Editing a nanobody against a HIT domain-containing protein

The target was a HIT domain-containing protein from Planctomycetota.

Target sequence: MSGPCIFCKITEGVIPSRRIYSDEHCTAFLDIAPLAPGHTLVVPRQHVTNLLDCSADALAAVTRALPRLATALVAATGATGLNLLQNSGASSGQVVMHLHFHLIPRRDGDGLGYRWNAGSYAPGEAESLQDLLIKQLQS

Starting nanobody, numbered sequentially along its chain: QVQLQESGGGLVQPGGSLRLSCAASGSISRFLMMGWYRQPPGKQREWVATIFANGITEYADSVKGRFAISRDNAKNTVYLQMNDLKPEDTAVYYCNAENRHRESWGQGTQVTVSS

Here is the predicted structure of the unmutated complex.
């Protein structure tokens, strides 16, 4: 039997948070270890692990709030950019196994290490992967 | 990365008591919840008890009323007081700590309840 979920307890009000938004589908609150001022977590009230086990309807209900929250964050912080990040699985950095979206205000020169090493495909490799992915989506 | 070390396990008779300790190598104030899990012989690991940063506690039904979890932030330690122990409580007990970005586990301590 698995133990309690931190984000379930936050959405239920058992664990306090700096909440900025709540509706019947989700709660949004400040991250206590922010990458930038205004770093916000948006969390569905329903417990689902991540994007890979979330129904389309549940995802739509939560993500409907993101544009309003993003606009408010930019206005309040004066950020010139914004990252929307969702991690699915330990390899991507997911620790709390309850779906959550990060809204991270950004500025030129903010010092956040968000630069990925870009790669390239060998001849024919991208085409082969494209074909495989298309077939997977037809299953 | 905080390291967790359990101690206080051992052999005890039914009806007896033990107090487990989980010492952290650094501050435990960053964890939003800490808890105990156990793995009985031949079974999957199961949740036992949790203490949240605000002091609220929760227990699995099988231990409620017999076990008490507590924490001492000054000593960076979490405790599990186990009373009225039963043979079914025999297991390796693991300490766990979690925040929004990291999860840590201890190596485990054996508790054996046998006459």

All structures and outcomes here were predicted rather than measured, and real binding may differ.

We began with T50L, N54L and I56W in CDR2 and E103I in CDR3, which together were expected to reduce affinity greatly. In the starting nanobody, T50 had rested on target P4, N54 had hydrogen-bonded to the backbone of target V14, I56 had leaned on that same valine, and E103 had grazed target V95. The variant could not be placed reliably, so no single edit could be blamed. The starting design remained the template, our best design so far.

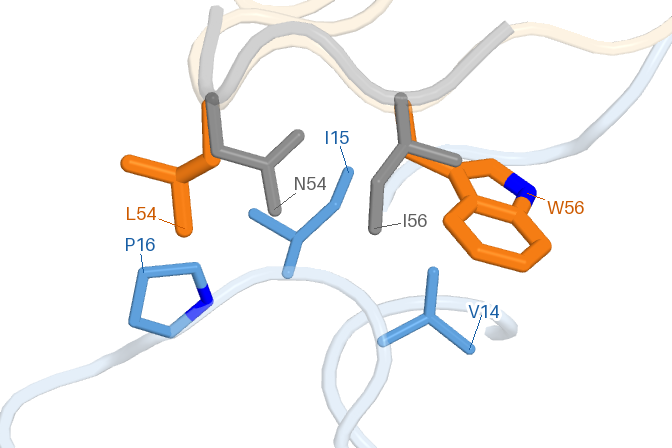
N54L and I56W, overlaid on the template's pose, with old side chains gray, new ones orange, and target V14, I15 and P16 blue. Throughout, dashed lines are the polar contacts of just the one model drawn; the discussion ignores those that don't recur across predictions.

Next came F52V and N54D, a pair far inferior by the score. The binder's F52 ring had covered target P4, K9 and I15. Valine offered much less surface, and aspartate lacked the amide with which asparagine can donate a hydrogen bond to a backbone. Either loss may have mattered, but no dependable complex emerged to show which.

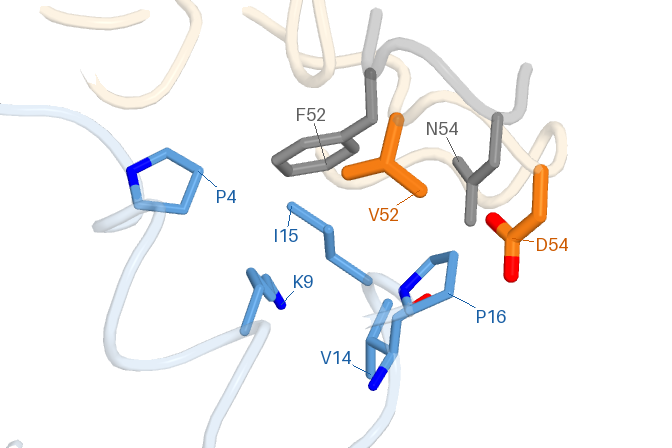
F52V and N54D beside target P4, K9, V14, I15 and P16.

L32I in CDR1 and H101L in CDR3 were expected to enhance affinity. Binder residue 32 kept its contact with target I6 but lost the one with target I32. At binder position 101, histidine had only brushed target D31, A33 and V95, whereas leucine settled against A33. That nonpolar contact may have outweighed the loss, though the edits were not separated. Both entered the template.

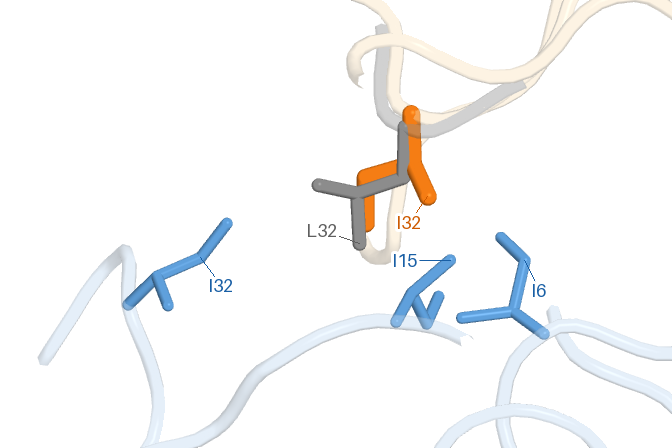
L32I among target I6, I15 and I32.

The following step, F52Y and A53I in CDR2 with E98Q in CDR3, was superior by the score. The tyrosine covered target P4, K9 and I15 as phenylalanine had, binder residue 53 made no lasting contact in either form, and glutamine lay on target I6 as glutamate had. Apart from a modest gain in packing between binder N54 and target P16, the contacts offered little explanation. All three edits were carried forward.

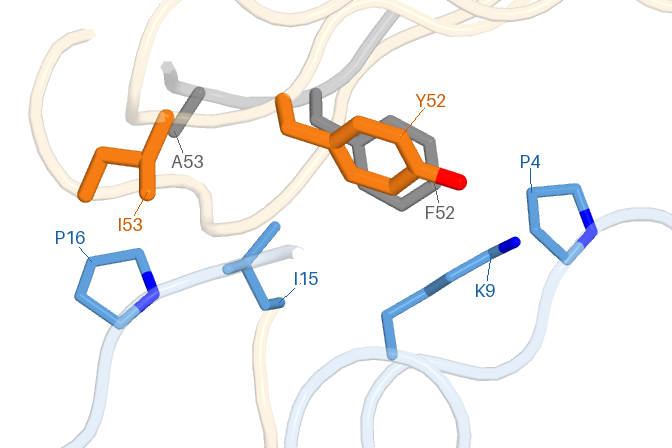
F52Y and A53I with target P4, K9, I15 and P16.

Combining I32V, E58T and R100F was expected to reduce affinity. The new phenylalanine spread over a largely hydrophobic target patch of I6, F7, I10, F29, D31 and L41, while the valine met target I32 instead of I6. But the salt bridges from binder E58 to target K9 and from binder R100 to target D31 disappeared. Binder M33, Y37 and T50 also let go of the target's G3 and P4 segment. The added packing apparently did not repay those losses, and the template stayed.

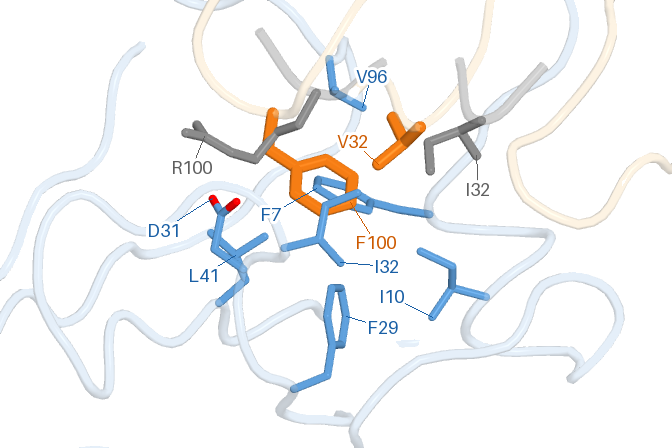
R100F and I32V near target F7, I10, F29, D31, I32 and L41.

With Y52T and R100K, the design was far inferior by the score. Threonine removed the ring that had lain across target P4, K9 and I15. Lysine kept a positive charge but gave up the broad guanidinium group that had paired with target D31. These remained only possible causes, since the variant's position on the target was uncertain.

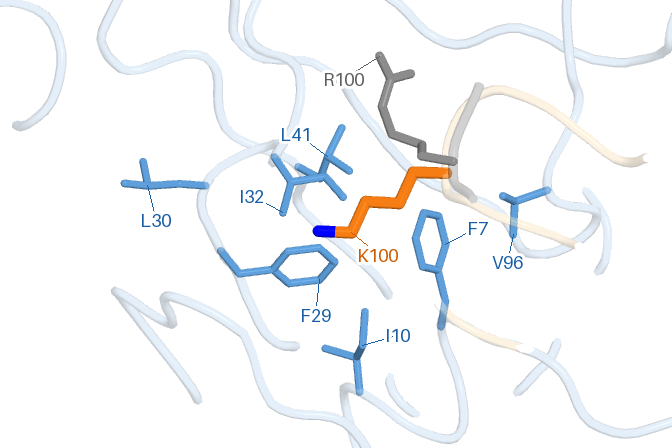
R100K with target F7, I10, F29, L30, I32 and L41.

N54D, I56F, R100L and R102S were together expected to reduce affinity sharply. In the template, N54 and I56 had held target V14 by its backbone and by packing, R100 had bridged to target D31, and R102 had just reached target V95. The edits also made the binder considerably more negative. Without a trustworthy model of the complex, charge could not be told apart from shape.

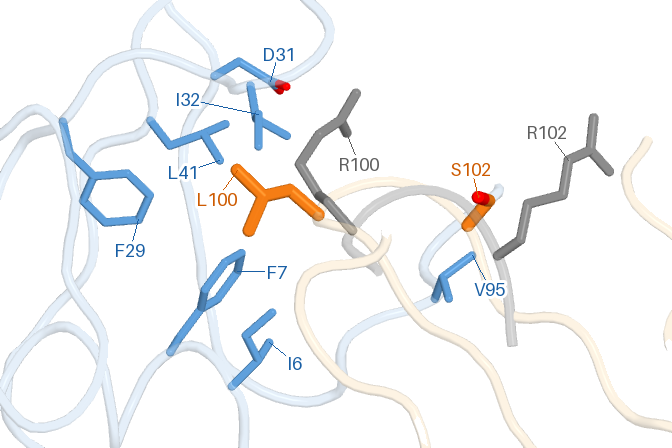
R100L and R102S alongside target I6, F7, D31, I32 and V95.

Then Y52R and N99R proved much inferior by the score. Binder N99 had only skimmed target I6, V95 and V96, while binder Y52 had sat firmly on target P4, K9 and I15. An arginine replacing that ring could have been repelled by the target's lysine, although the prediction gave no reliable arrangement in which to check this.

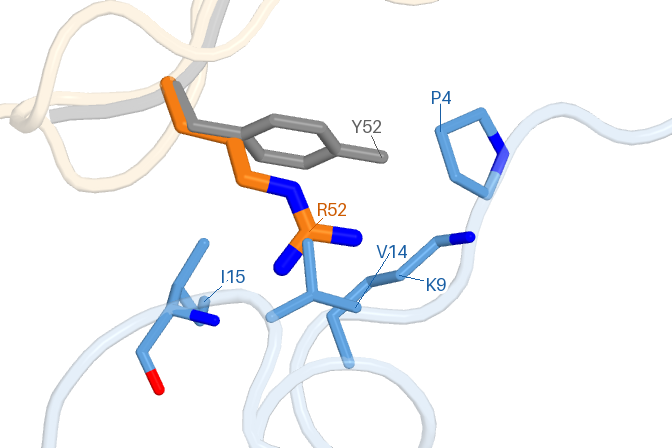
Y52R, overlaid on the template's pose, beside target P4, K9, V14 and I15.

The step made of I32F and Q98F was expected to reduce affinity by a wide margin. Both rings kept contact with target I6, the first adding target I15 and I32 and the second target V96, and binder L101 reached target F7. Yet binder I56 left target V14, and binder R100 lost its salt bridge to target D31. The bulky rings may have shifted the nanobody away from more valuable contacts, and neither was kept.

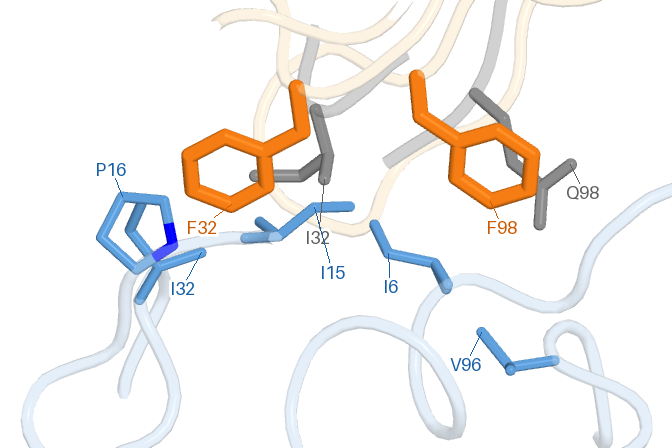
I32F and Q98F among target I6, I15, P16, I32 and V96.

N54G with L101H came out far inferior by the score. Glycine lost the hydrogen bond to target V14 and scarcely reached P16. Histidine traded leucine's packing on target A33 for glancing contacts with A33 and V95. Binder I32 picked up target I15, but that seemed too little to offset a looser hold by both CDR2 and CDR3.

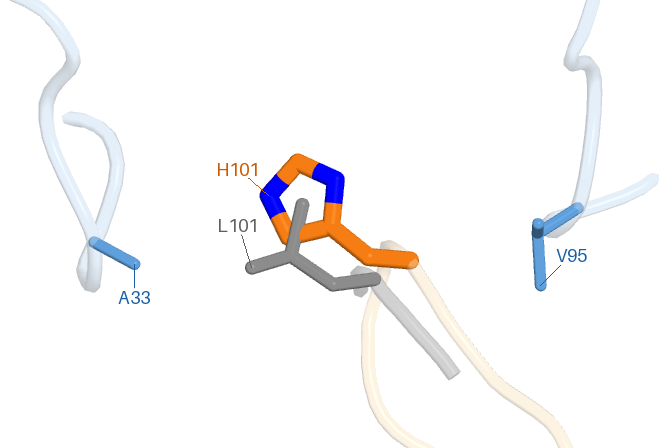
L101H next to target A33 and V95.

For T50N, E58P, N99D and R102A, the expectation was greatly reduced affinity. The template's T50 had lain on target P4 and its E58 had paired with target K9, while both CDR3 residues had made only faint contact around target V95. Proline could not form that salt bridge and may have distorted the backbone, but no convincing placement was found to confirm a cause.

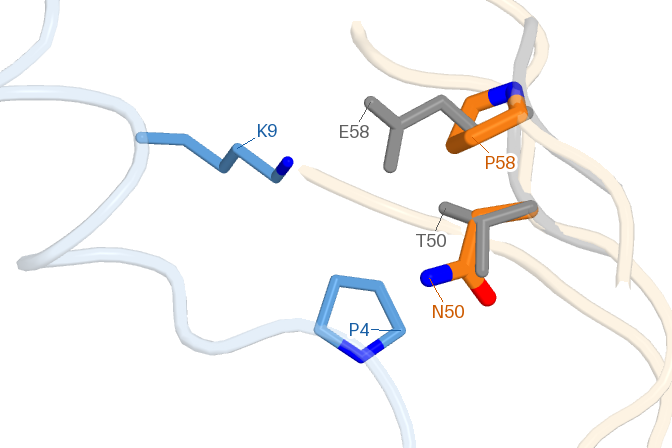
E58P and T50N, overlaid on the template's pose, with target P4 and K9.

The combination of M33V, Y52I, N54M and Q98Y was markedly inferior by the score. It shortened the binder's methionine over target P4 and I6, removed the ring over target P4, K9 and I15, replaced the amide bonded to target V14, and added bulk beside target I6. With so much altered and the binding mode unresolved, the loss could not be assigned to one edit.

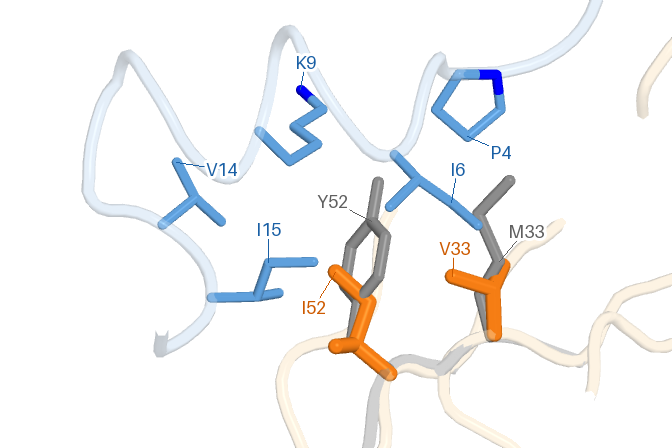
Y52I and M33V, overlaid on the template's pose, near target P4, I6, K9, V14 and I15.

I32L, Y52N, I56M and R100W were expected to reduce affinity. Tryptophan covered target F7, I10, F29, D31, I32 and L41, with a hydrogen bond to D31 replacing the salt bridge. Leucine added target I15, and methionine kept target V14. However, binder N52 held only target I15, giving up P4 and K9, and binder Y37 slipped off target G3. As with phenylalanine, a large ring at binder position 100 came with a weaker grip near the target's N-terminus, though other edits could have caused that.

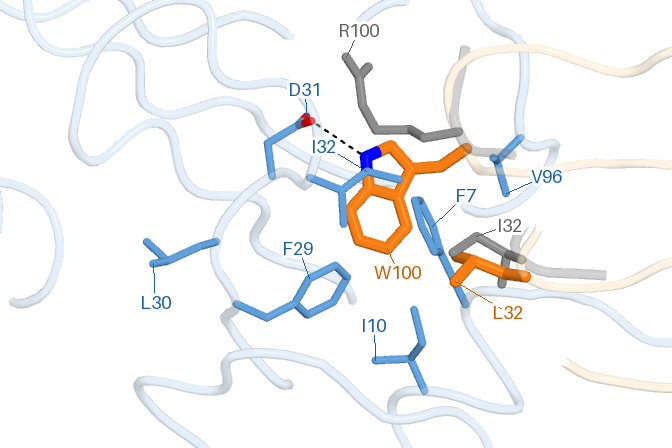
R100W and I32L with target F7, I10, F29, D31 and I32.

I32L, N54T, R100L and L101R gave a design superior by the score. The restored binder L32 touched target I6, I15 and I32. Threonine kept the packing on target P16 without the hydrogen bond to V14. In CDR3, leucine and arginine traded places: L100 lay against target F7 and I32, while R101 took over the salt bridge to target D31 and hydrogen-bonded to the backbone of target A33. R100L had fared badly in different company, so supplying a new partner for D31 may have helped here. This design became the template.

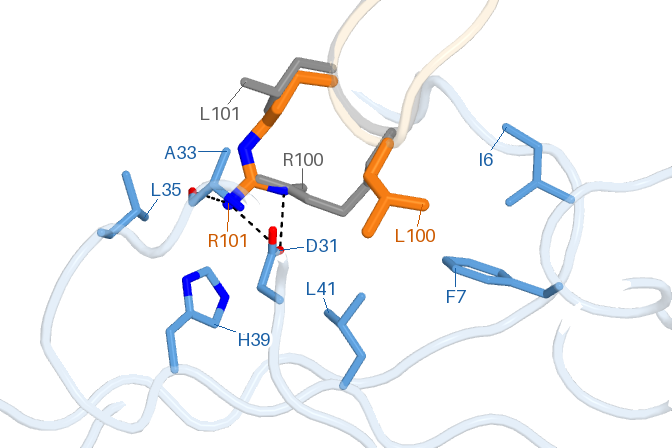
R100L and L101R amid target I6, F7, D31, A33, L35 and L41.

T54N and R101Y left the expected affinity about unchanged. Asparagine regained the hydrogen bond to target V14. Tyrosine lost arginine's salt bridge and backbone bond, but hydrogen-bonded to target D31 and rested on D31 and A33. The edits may each have been neutral or may have cancelled out, and the template was retained.

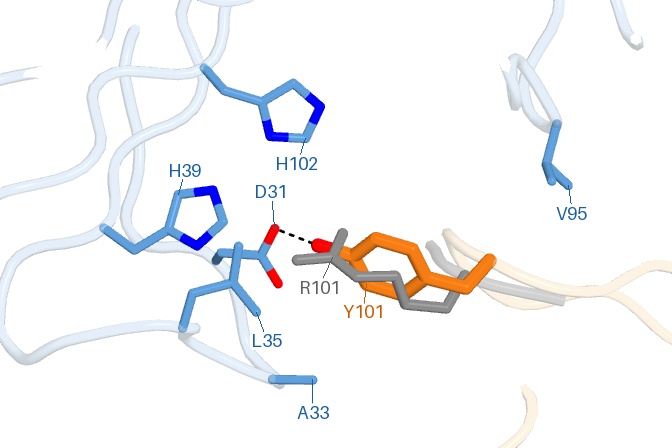
R101Y with target D31, A33, L35, H39, V95 and H102.

The best design therefore differed from the start by F52Y, A53I, N54T, E98Q, R100L and H101R. It was far superior to the start by the score, and its interface was predicted with confidence.

Final nanobody: QVQLQESGGGLVQPGGSLRLSCAASGSISRFLMMGWYRQPPGKQREWVATIYITGITEYADSVKGRFAISRDNAKNTVYLQMNDLKPEDTAVYYCNAQNLRRESWGQGTQVTVSS

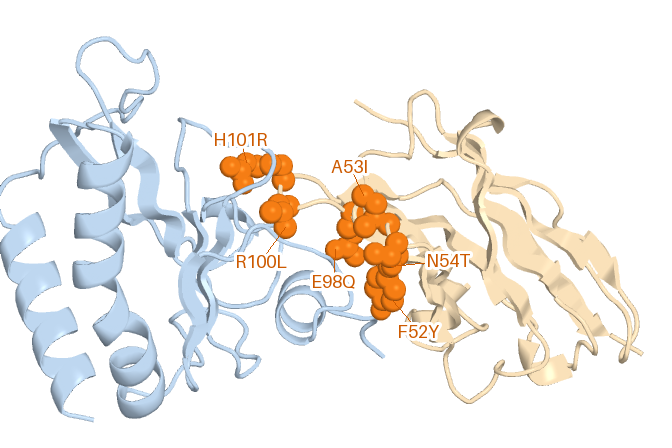
The whole final complex, with the target pale blue, the binder pale orange, and side chains that differ from the start as orange spheres.

Overall, the predictions favored an aromatic ring at binder position 52, lying over target P4, K9, V14 and I15. Every non-aromatic replacement belonged to an inferior design, although none was tried alone. Around that ring, the better binders kept T50 on target P4, I56 on target V14, E58 paired with target K9, and asparagine or threonine at 54 beside target P16. Framework residues Y37, E46 and W47 of the binder cradled the target's N-terminus, while binder M33 and a leucine or isoleucine at 32 covered target I6.

In CDR3, the predictions favored moderate nonpolar packing on target F7 together with a polar partner for target D31, best supplied by leucine at 100 with arginine or tyrosine at 101. They disfavored combinations that put large rings at binder positions 32, 56, 98 or 100, placed aspartate, glycine or a long nonpolar side chain at 54, or gave up the salt bridge to target K9. Extra packing did not pay in these models when established contacts were lost along the way.